# A nanobody against the UPF0250 protein MoryE10_24710

Our starting design is a nanobody that lies across the strands and a helix of its target, the UPF0250 protein MoryE10_24710 from Methylogaea oryzae.

Target sequence: MSEAAQPLLTFPCDFPIKAMGRDGEGFEATVLELVRRHAPDLRENAVAIRPSRNGRYLSVTVTVRAVSQEQLDAIYRELSSSEAVLMAL

Starting nanobody: EVQLVESGGGLVQTGGSLRLSCTASGSISNFKFIGWYRQVPGTQYELVAGIPRYGPDIYEDSVKGRFTISRDNAKNTLYLQMNSLKPEDTGMYYCAGRSRESPYPSWGQGTQVTVSS

Predicted starting complex, target first:
């Protein structure tokens, strides 16, 4: 357990997954595809996007109804393996 | 596993300056991303500034022009120079980075910054 900043979770819960990447065409779609592999039933308002003033970076927050730590870990592995995703919180 | 340790926080008056340091137990030169995050207890983490492997440094809108991120790869140390501090900058500041070895970022334990009005 190496997550001093990570809280203990009670499932099910609404969990905001924040991904940051380059502001290119398709970053939002890439994040959604990766998340949906393990959380396919996202609500229509689950996604919030915040562009960076630095011009090239985008923050995409996808709120999932997480049912287990195993599910969240799988999502984070998908995000980590993608070259498009610089950081996932 | 790279371990991160923050230092340099403290109490400072509005308008003051602080310099935060983050020392890594190993090389940070190949991190995909390394940066500073902050949190007021009970809230989500907010990116303050970061250095991607490629492209320009990233700053949150509220700190741009006041904070400067930098690193010294020879010392495996990340810095955050914070000028013109405001009470809204108060929070726990964390160094965090993503290496190739883990799906989750490495986090430090944090250093408290308190800006008095």
């Amino acid at each position: 357990m190496s997550e001093a900043a990570q809280p203990l979770l009670t499932f099910p819960c609404d969990f905001p997954i924040k991904a940051m990447g380059r502001d290119g065409e398709g970053f939002e779609a890439t994040v959604l595809e990766l998340v949906r592999r393990h959380a396919p039933d996202l609500r229509e308002n689950a996604v919030a996007i915040r562009p960076s003033r630095n011009g090239r970076y985008l923050s995409v927050t996808v709120t999932v109804r997480a049912v287990s730590q195993e599910q969240l870990d799988a999502i984070y592995r998908e995000l980590s393996s993608s070259e498009a995703v610089l950081m996932a919180l | 596993e790279v371990q991160l340790v923050e230092s340099g926080g403290g109490l400072v008056q509005t308008g003051g300056s602080l310099r935060l340091s983050c020392t890594a137990s190993g090389s940070i030169s190949n991190f995909k991303f390394i940066g500073w995050y902050r949190q007021v207890p009970g809230t989500q983490y907010e990116l303050v500034a970061g250095i991607p492997r490629y492209g320009p440094d990233i700053y949150e809108d509220s700190v741009k022009g006041r904070f400067t991120i930098s690193r010294d790869n020879a010392k495996n140390t990340l810095y955050l120079q914070m000028n013109s501090l405001k009470p809204e900058d108060t929070g726990m500041y964390y160094c965090a980075g993503r290496s190739r070895e883990s799906p989750y970022p490495s986090w430090g334990q944090g250093t408290q910054v308190t800006v008095s009005s």

Numbering runs sequentially along each chain, without an antibody scheme. Every structure and every effect on binding here is a computer prediction rather than a measurement.

The binder's F33, Y37, L47, I58, P105 and W107 cover a largely hydrophobic patch formed by target M20, Y57, L86, M87 and L89. Binder K32 and R98 hydrogen-bond to the target backbone where the helix ends and turns toward a strand, while binder Y104 lies against D73 and Y76 on that helix. Framework residue E60 forms a salt bridge with target R50.

We compare each variant with the incumbent, the best design so far.

## CDR3 and CDR2 across the helix and strands

We begin in CDR3 with R to S at position 100 and S to E at position 102. R100 has no stable contact, and S102 only grazes target S80. Predicted binding is stronger, and this variant becomes the incumbent. S100 now brushes S80, E102 makes a backbone hydrogen bond with it, and binder Y104 gains a hydrogen bond to target Q69. The loop may sit better on the helix, though we cannot divide the credit between the changes.

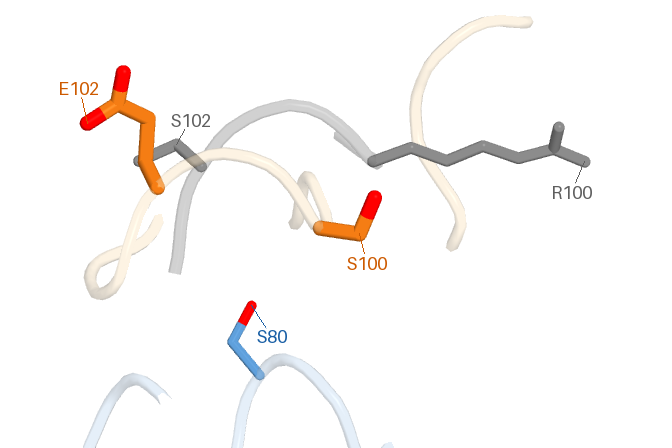
R to S at position 100 and S to E at position 102 near target S80, with old side chains gray, new ones orange and target residues blue. The close-ups each come from a single predicted structure, whose polar contacts are dashed; the text goes by what most predictions agree on, which may be fewer bonds.

Next come I to K at position 58 and P to L at position 105. I58 rests on target Y57, and P105 on target M87. Computed binding goes down sharply, and the binder has no reliable placement. A charge on the hydrophobic patch is a plausible cause, but the leucine could also contribute.

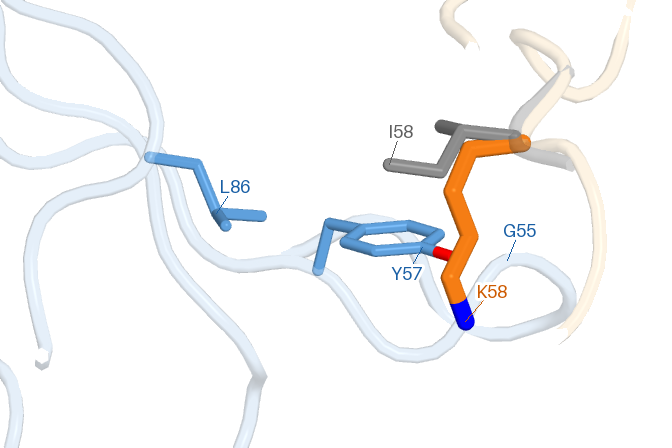
I to K at position 58, overlaid on the incumbent's pose, with target G55, Y57 and L86.

In CDR2 we try Y to K at position 54, where the incumbent's tyrosine holds no lasting contact. The change is predicted to be tolerated, with no real gain, so the incumbent stays. K54 makes a backbone hydrogen bond with target R22, and binder L47 reaches target Y57. A backbone bond needs no particular side chain, which may explain the indifference.

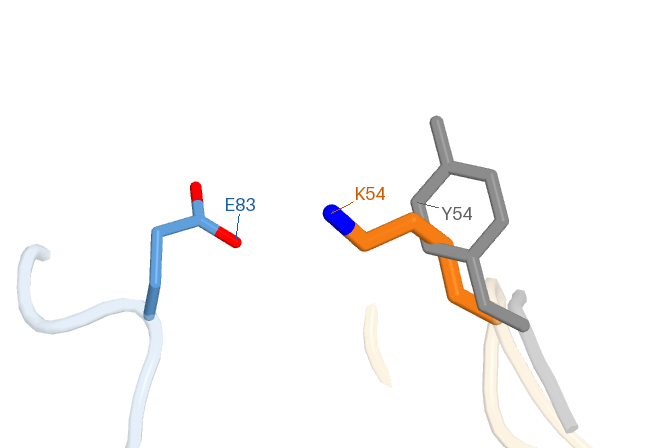
Y to K at position 54, with target E83.

Now we combine R to K at position 53 with Y to K at position 54. Neither original binder residue steadily engages the target. Predicted binding is about the same, and we keep the incumbent. K53 stays free and K54 skims target R22. Binder E60 loses its salt bridge and binder R98 its contact with target M87, so neither interaction seems essential.

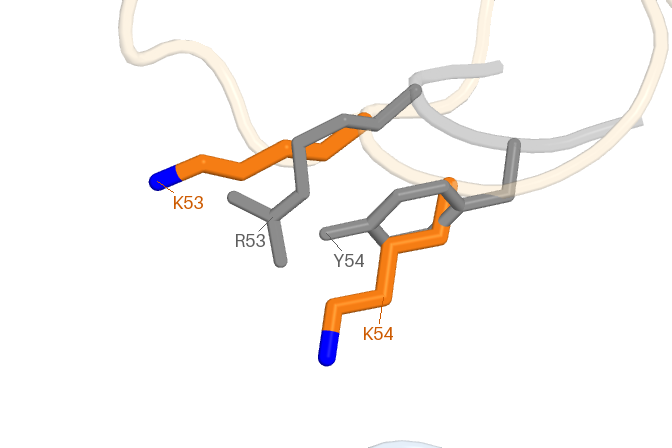
R to K at position 53 and Y to K at position 54, with no target residue near enough to draw.

Back in CDR3, we make Y to D at position 104. The tyrosine hydrogen-bonds to target Q69 and D73 and lies against D73 and Y76. This is predicted to be severely damaging, and no dependable pose emerges. Aspartate removes the ring and brings a negative charge toward D73, and both probably hurt.

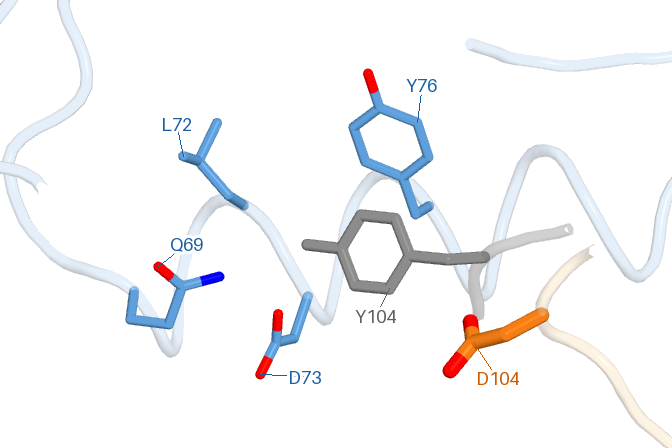
Y to D at position 104, overlaid on the incumbent's pose, with target Q69, L72, D73 and Y76.

The next variant has I to Y at position 58, replacing the side chain that leans on target Y57. Predicted binding is weaker, and the binder's placement becomes uncertain. A large ring may not fit where the compact isoleucine does, although we have no trustworthy contacts to confirm this.

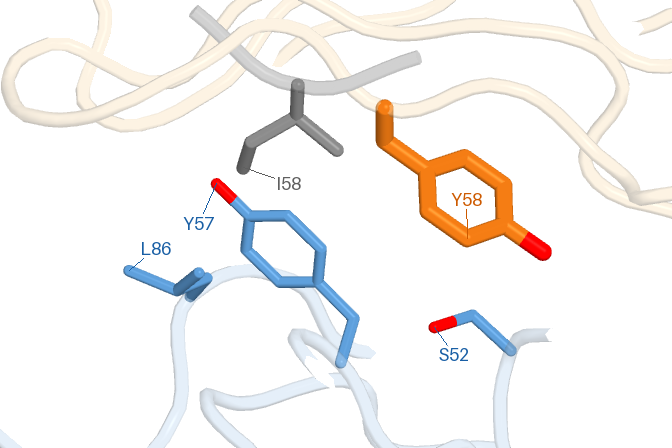
I to Y at position 58, with target S52, Y57 and L86.

## CDR3 beside target residues 79 to 89

Consider R to Q at position 98. The arginine hydrogen-bonds to the backbone of target L79, S80 and V85, and touches S80 and M87. Computed binding goes up substantially, giving us a new incumbent. Q98 keeps the M87 contact and bonds to the backbone of target A88. Binder K32 takes over at the helix end, bonding to the L79 and S80 backbone, while the E60 salt bridge disappears. The shorter, neutral amide seems to suit the strand while leaving the helix end to the lysine.

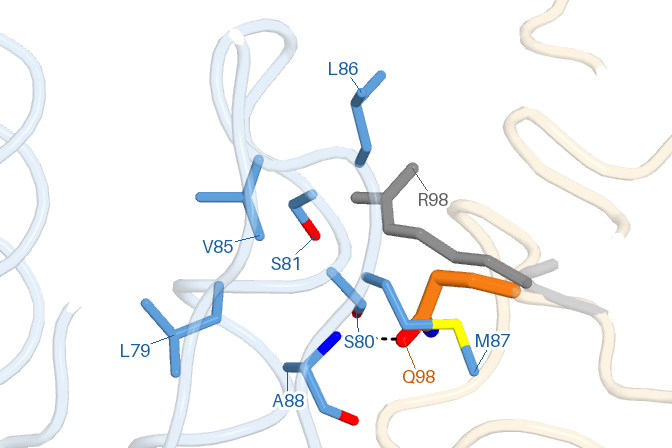
R to Q at position 98, with target L79, S80, V85, M87 and A88.

Nearby we make P to M at position 105, where proline contacts target M87 and A88. The change is predicted to be advantageous and is carried forward. M105 spans target M87 and L89, and binder L47 also meets M87, although K32 gives up its bond to target L79. A long, flexible, nonpolar side chain probably covers this hydrophobic strand better.

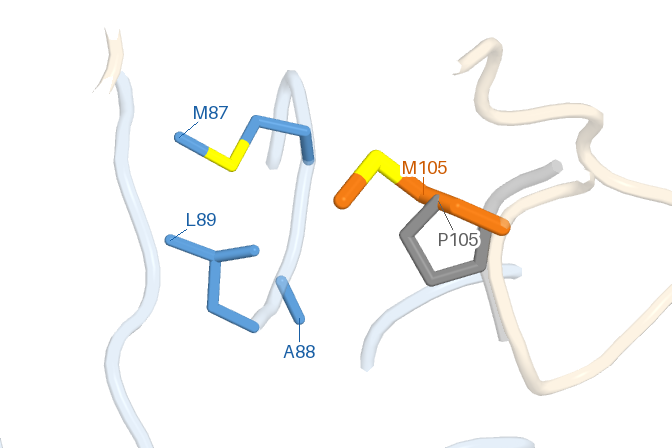
P to M at position 105, with target M87, A88 and L89.

We then pair Q to L at position 98 with Y to T at position 104. Q98 touches target M87 and bonds to the A88 backbone, while Y104 engages target Q69, D73 and Y76. Predicted binding is much weaker, and the binder docks differently. L98 only brushes S80 and A88, and T104 merely rests on D73. Both positions lose their hydrogen bonds, so this variant cannot tell us which loss matters more.

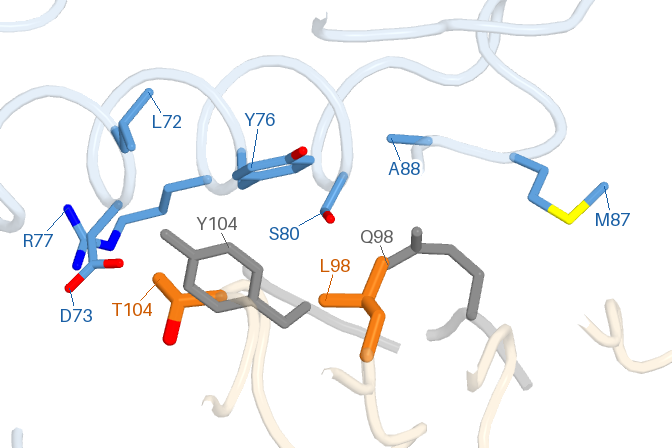
Q to L at position 98 and Y to T at position 104, with target D73, Y76, S80, M87 and A88.

Next is S to A at position 99, a serine in only glancing contact with target S80. Computed binding falls steeply. A99 holds no stable contact, binder Q98 loses target M87 and A88, and binder L47 lets go of M87, though K32 regains its bond to L79. The serine's own contact hardly explains this; its hydroxyl may help hold CDR3 in the shape that positions Q98.

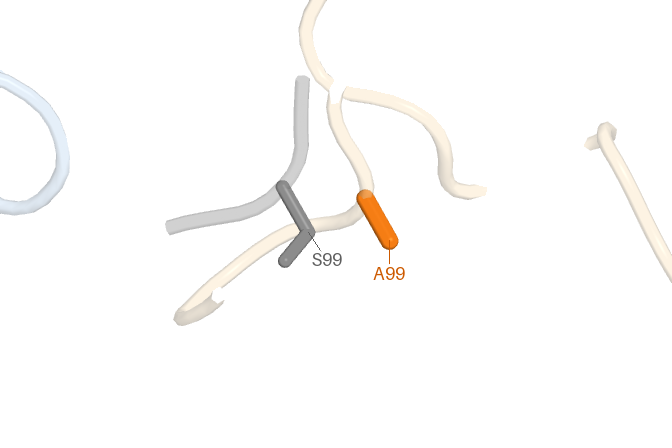
S to A at position 99, with no target residue near enough to draw.

## CDR2 and CDR3 over the strands

Returning to CDR2, we try Y to L at position 54. In the present incumbent, this tyrosine makes a backbone hydrogen bond with target R22. Predicted binding is essentially unchanged, and the incumbent stands. L54 makes the same bond, again suggesting that the side chain matters little here.

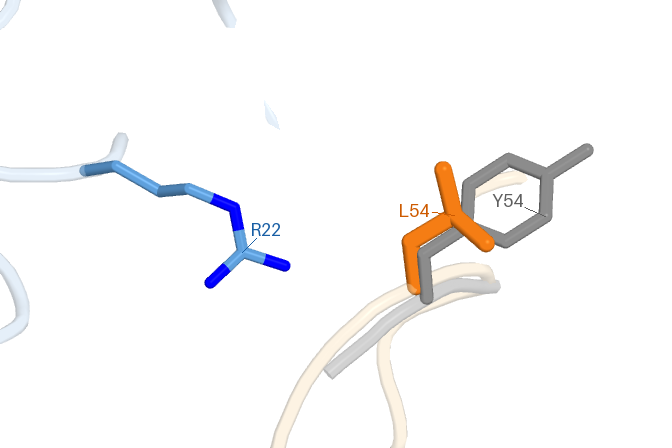
Y to L at position 54, with target R22.

Another variant combines I to V at position 58 with S to P at position 99. I58 sits against target M20 and Y57, and S99 skims target S80. The pair is predicted to be heavily damaging. V58 keeps Y57 but loses M20, and P99 makes no lasting contact. Binder Q98 and L47 lose the same interactions as with alanine at 99. That points toward the missing serine, but we cannot clear the valine.

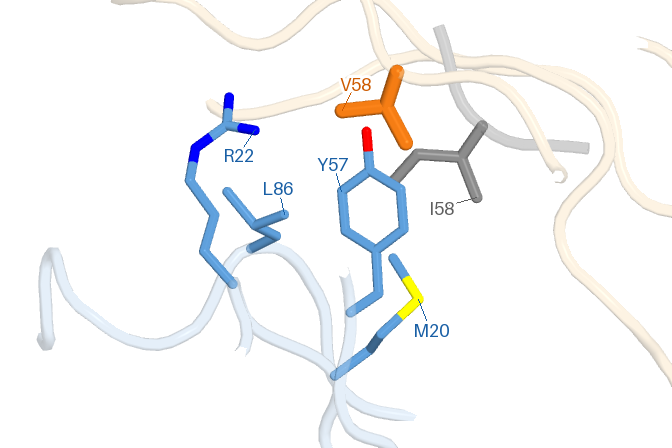
I to V at position 58, with target M20, R22, Y57 and L86.

Now take Q to E at position 98 and E to D at position 102. Q98 engages target M87 and the A88 backbone, and E102 has its backbone bond with target S80. Computed binding goes down a long way, leaving no credible pose. Glutamate lacks the amide's hydrogen-bond donor and puts a charge beside M87, which could be enough, but the shorter acid at 102 may share the blame.

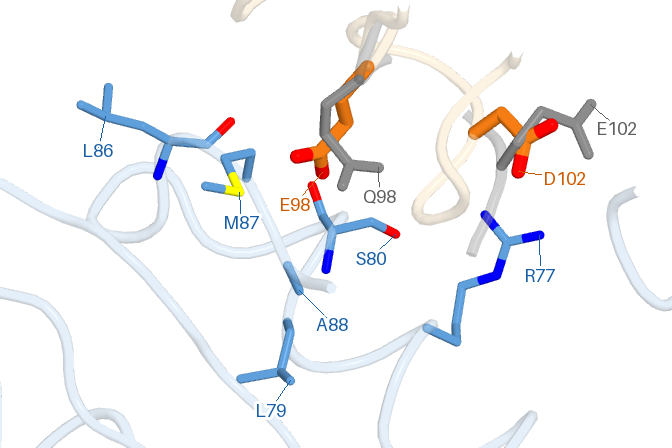
Q to E at position 98 and E to D at position 102, overlaid on the incumbent's pose, with target R77, S80, M87 and A88.

## The helix face and its neighbouring strand

Here we make Y to T at position 104 alone. The tyrosine bonds to target Q69 and to D73, including its backbone, and lies against D73 and Y76. Predicted binding is far weaker, and the pose shifts. T104 touches D73 and R77 without those hydrogen bonds. Threonine has a hydroxyl too, but apparently lacks the reach and broad surface this site needs.

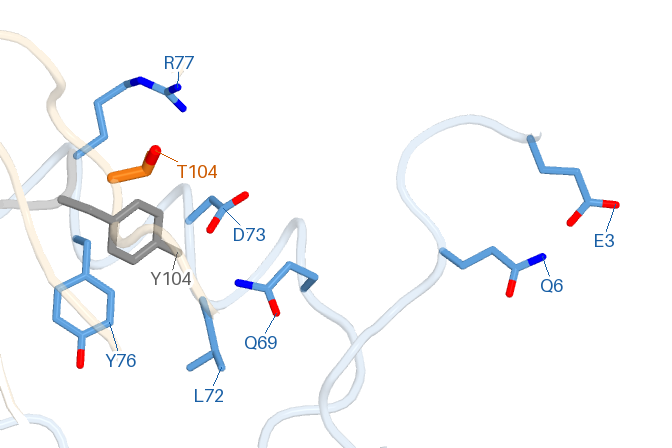
Y to T at position 104, with target Q69, D73, Y76 and R77.

We also isolate Q to L at position 98, replacing the amide that meets target M87 and the A88 backbone. Computed binding drops markedly. L98 touches S80 and M87 but cannot make the side-chain hydrogen bond. Binder F33 and L47 lose target M87, and binder Y37 loses target L89. The glutamine's bond thus appears to help seat the surrounding hydrophobic contacts.

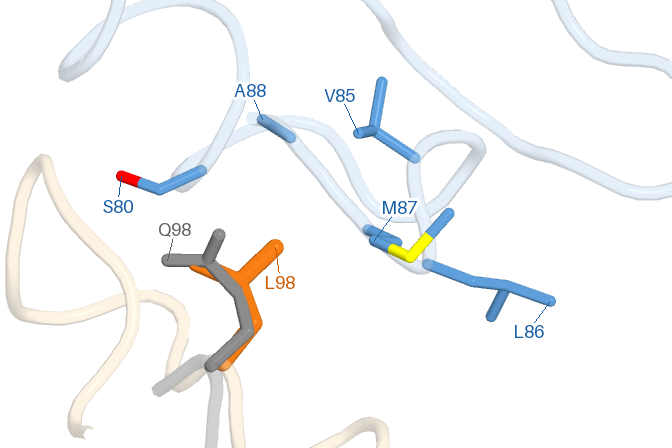
Q to L at position 98, with target S80, V85, L86, M87 and A88.

We revisit Y to D at position 104, now in an incumbent carrying Q98 and M105, where the tyrosine still engages target Q69, D73 and Y76. The change is predicted to be very damaging, with no settled pose. The gains along the strand evidently cannot offset a lost ring and a likely repulsion from D73.

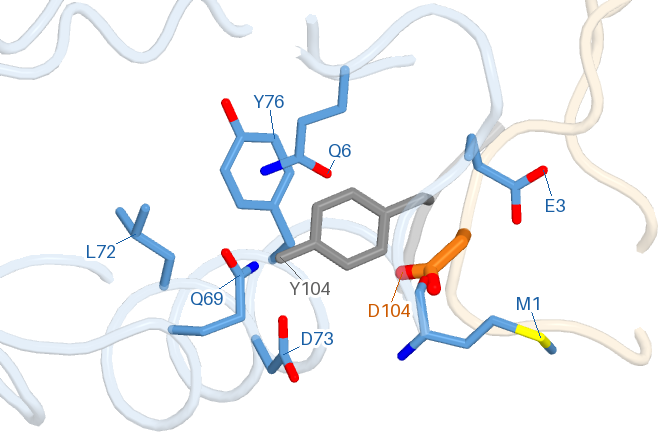
Y to D at position 104, overlaid on the incumbent's pose, with target Q69, L72, D73 and Y76.

The opposite charge comes with Y to R at position 104, replacing the same ring against target Q69, D73 and Y76. Predicted binding is much weaker, and the binder adopts another pose. R104 does form a salt bridge with D73, but the Q69 and Y76 contacts are gone. Matching the charge seems a poor substitute for the tyrosine's shape and hydrogen bonding.

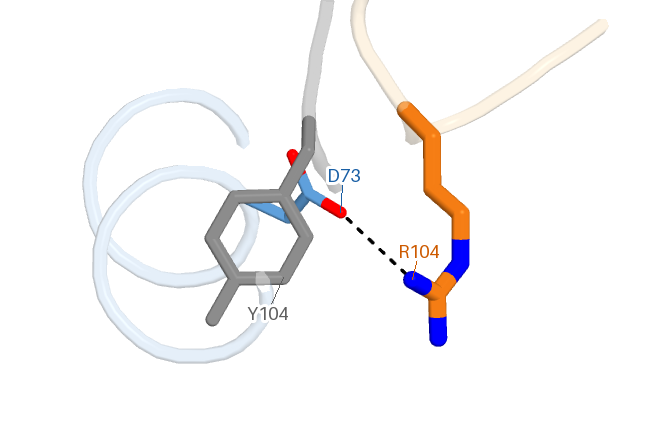
Y to R at position 104, with the incumbent overlaid on the variant's pose, beside target D73.

Next we combine P to L at position 52 with P to V at position 103. P52 lightly touches target R22, Y57 and L86, and P103 rests on target Y76 and R77. Computed binding goes down sharply. L52 presses on L86 and V103 keeps the helix contacts, but binder F33 loses target M20 and L86, and binder Y37 loses L89. Binder K64 also approaches the like-charged target R56. Either proline may be shaping its loop, or the leucine may crowd out F33.

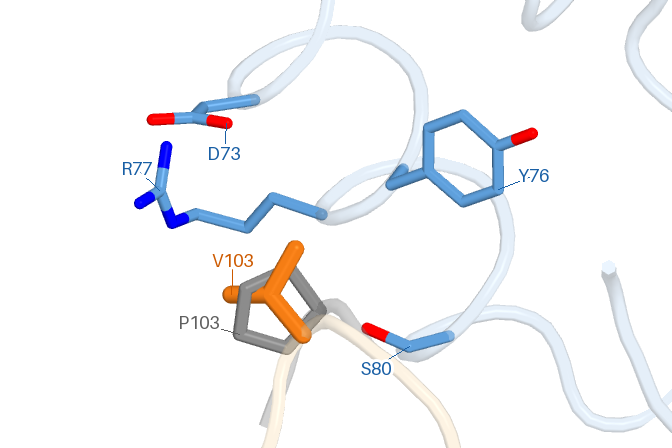
P to V at position 103, with target D73, Y76, R77 and S80.

## The whole interface

The best design carries R to Q at position 98, R to S at position 100, S to E at position 102 and P to M at position 105, all in CDR3. Its predicted binding is much stronger than the starting design's, and its interface is modelled with confidence.

Final nanobody: EVQLVESGGGLVQTGGSLRLSCTASGSISNFKFIGWYRQVPGTQYELVAGIPRYGPDIYEDSVKGRFTISRDNAKNTLYLQMNSLKPEDTGMYYCAGQSSEEPYMSWGQGTQVTVSS

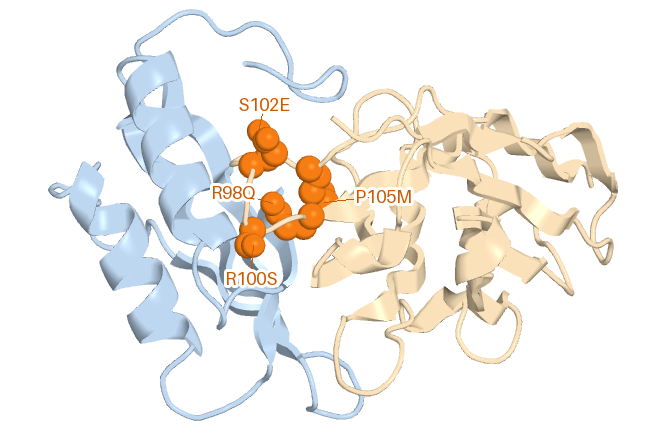
The final complex, with the target pale blue, the binder pale orange and the side chains that differ from the start as orange spheres.

So what does this target want? The predictions favor nonpolar cover over target M20, Y57, L86, M87 and L89, supplied by binder F33, Y37, L47, I58, M105 and W107. Methionine improves on proline at 105, and isoleucine does better than tyrosine at 58.

They also favor well-placed hydrogen bonds around that patch: a neutral glutamine at 98 for the target A88 backbone, with binder K32 addressing the backbone of target S80, S82 and V85. On the helix they favor tyrosine at 104, whose ring meets target Y76 and which bonds to Q69 and D73. Serine at 99 appears to support this arrangement, and S100 with E102 helps as a pair.

Binder position 54 accepts lysine or leucine, and the E60 salt bridge looks dispensable. The predictions argue against small or charged residues at 104, leucine or arginine at 98, and giving up the serine at 99. Charge at 58, an acid at 98 and replacement of the prolines at 52 and 103 also call for caution, although we have seen those only in combined changes.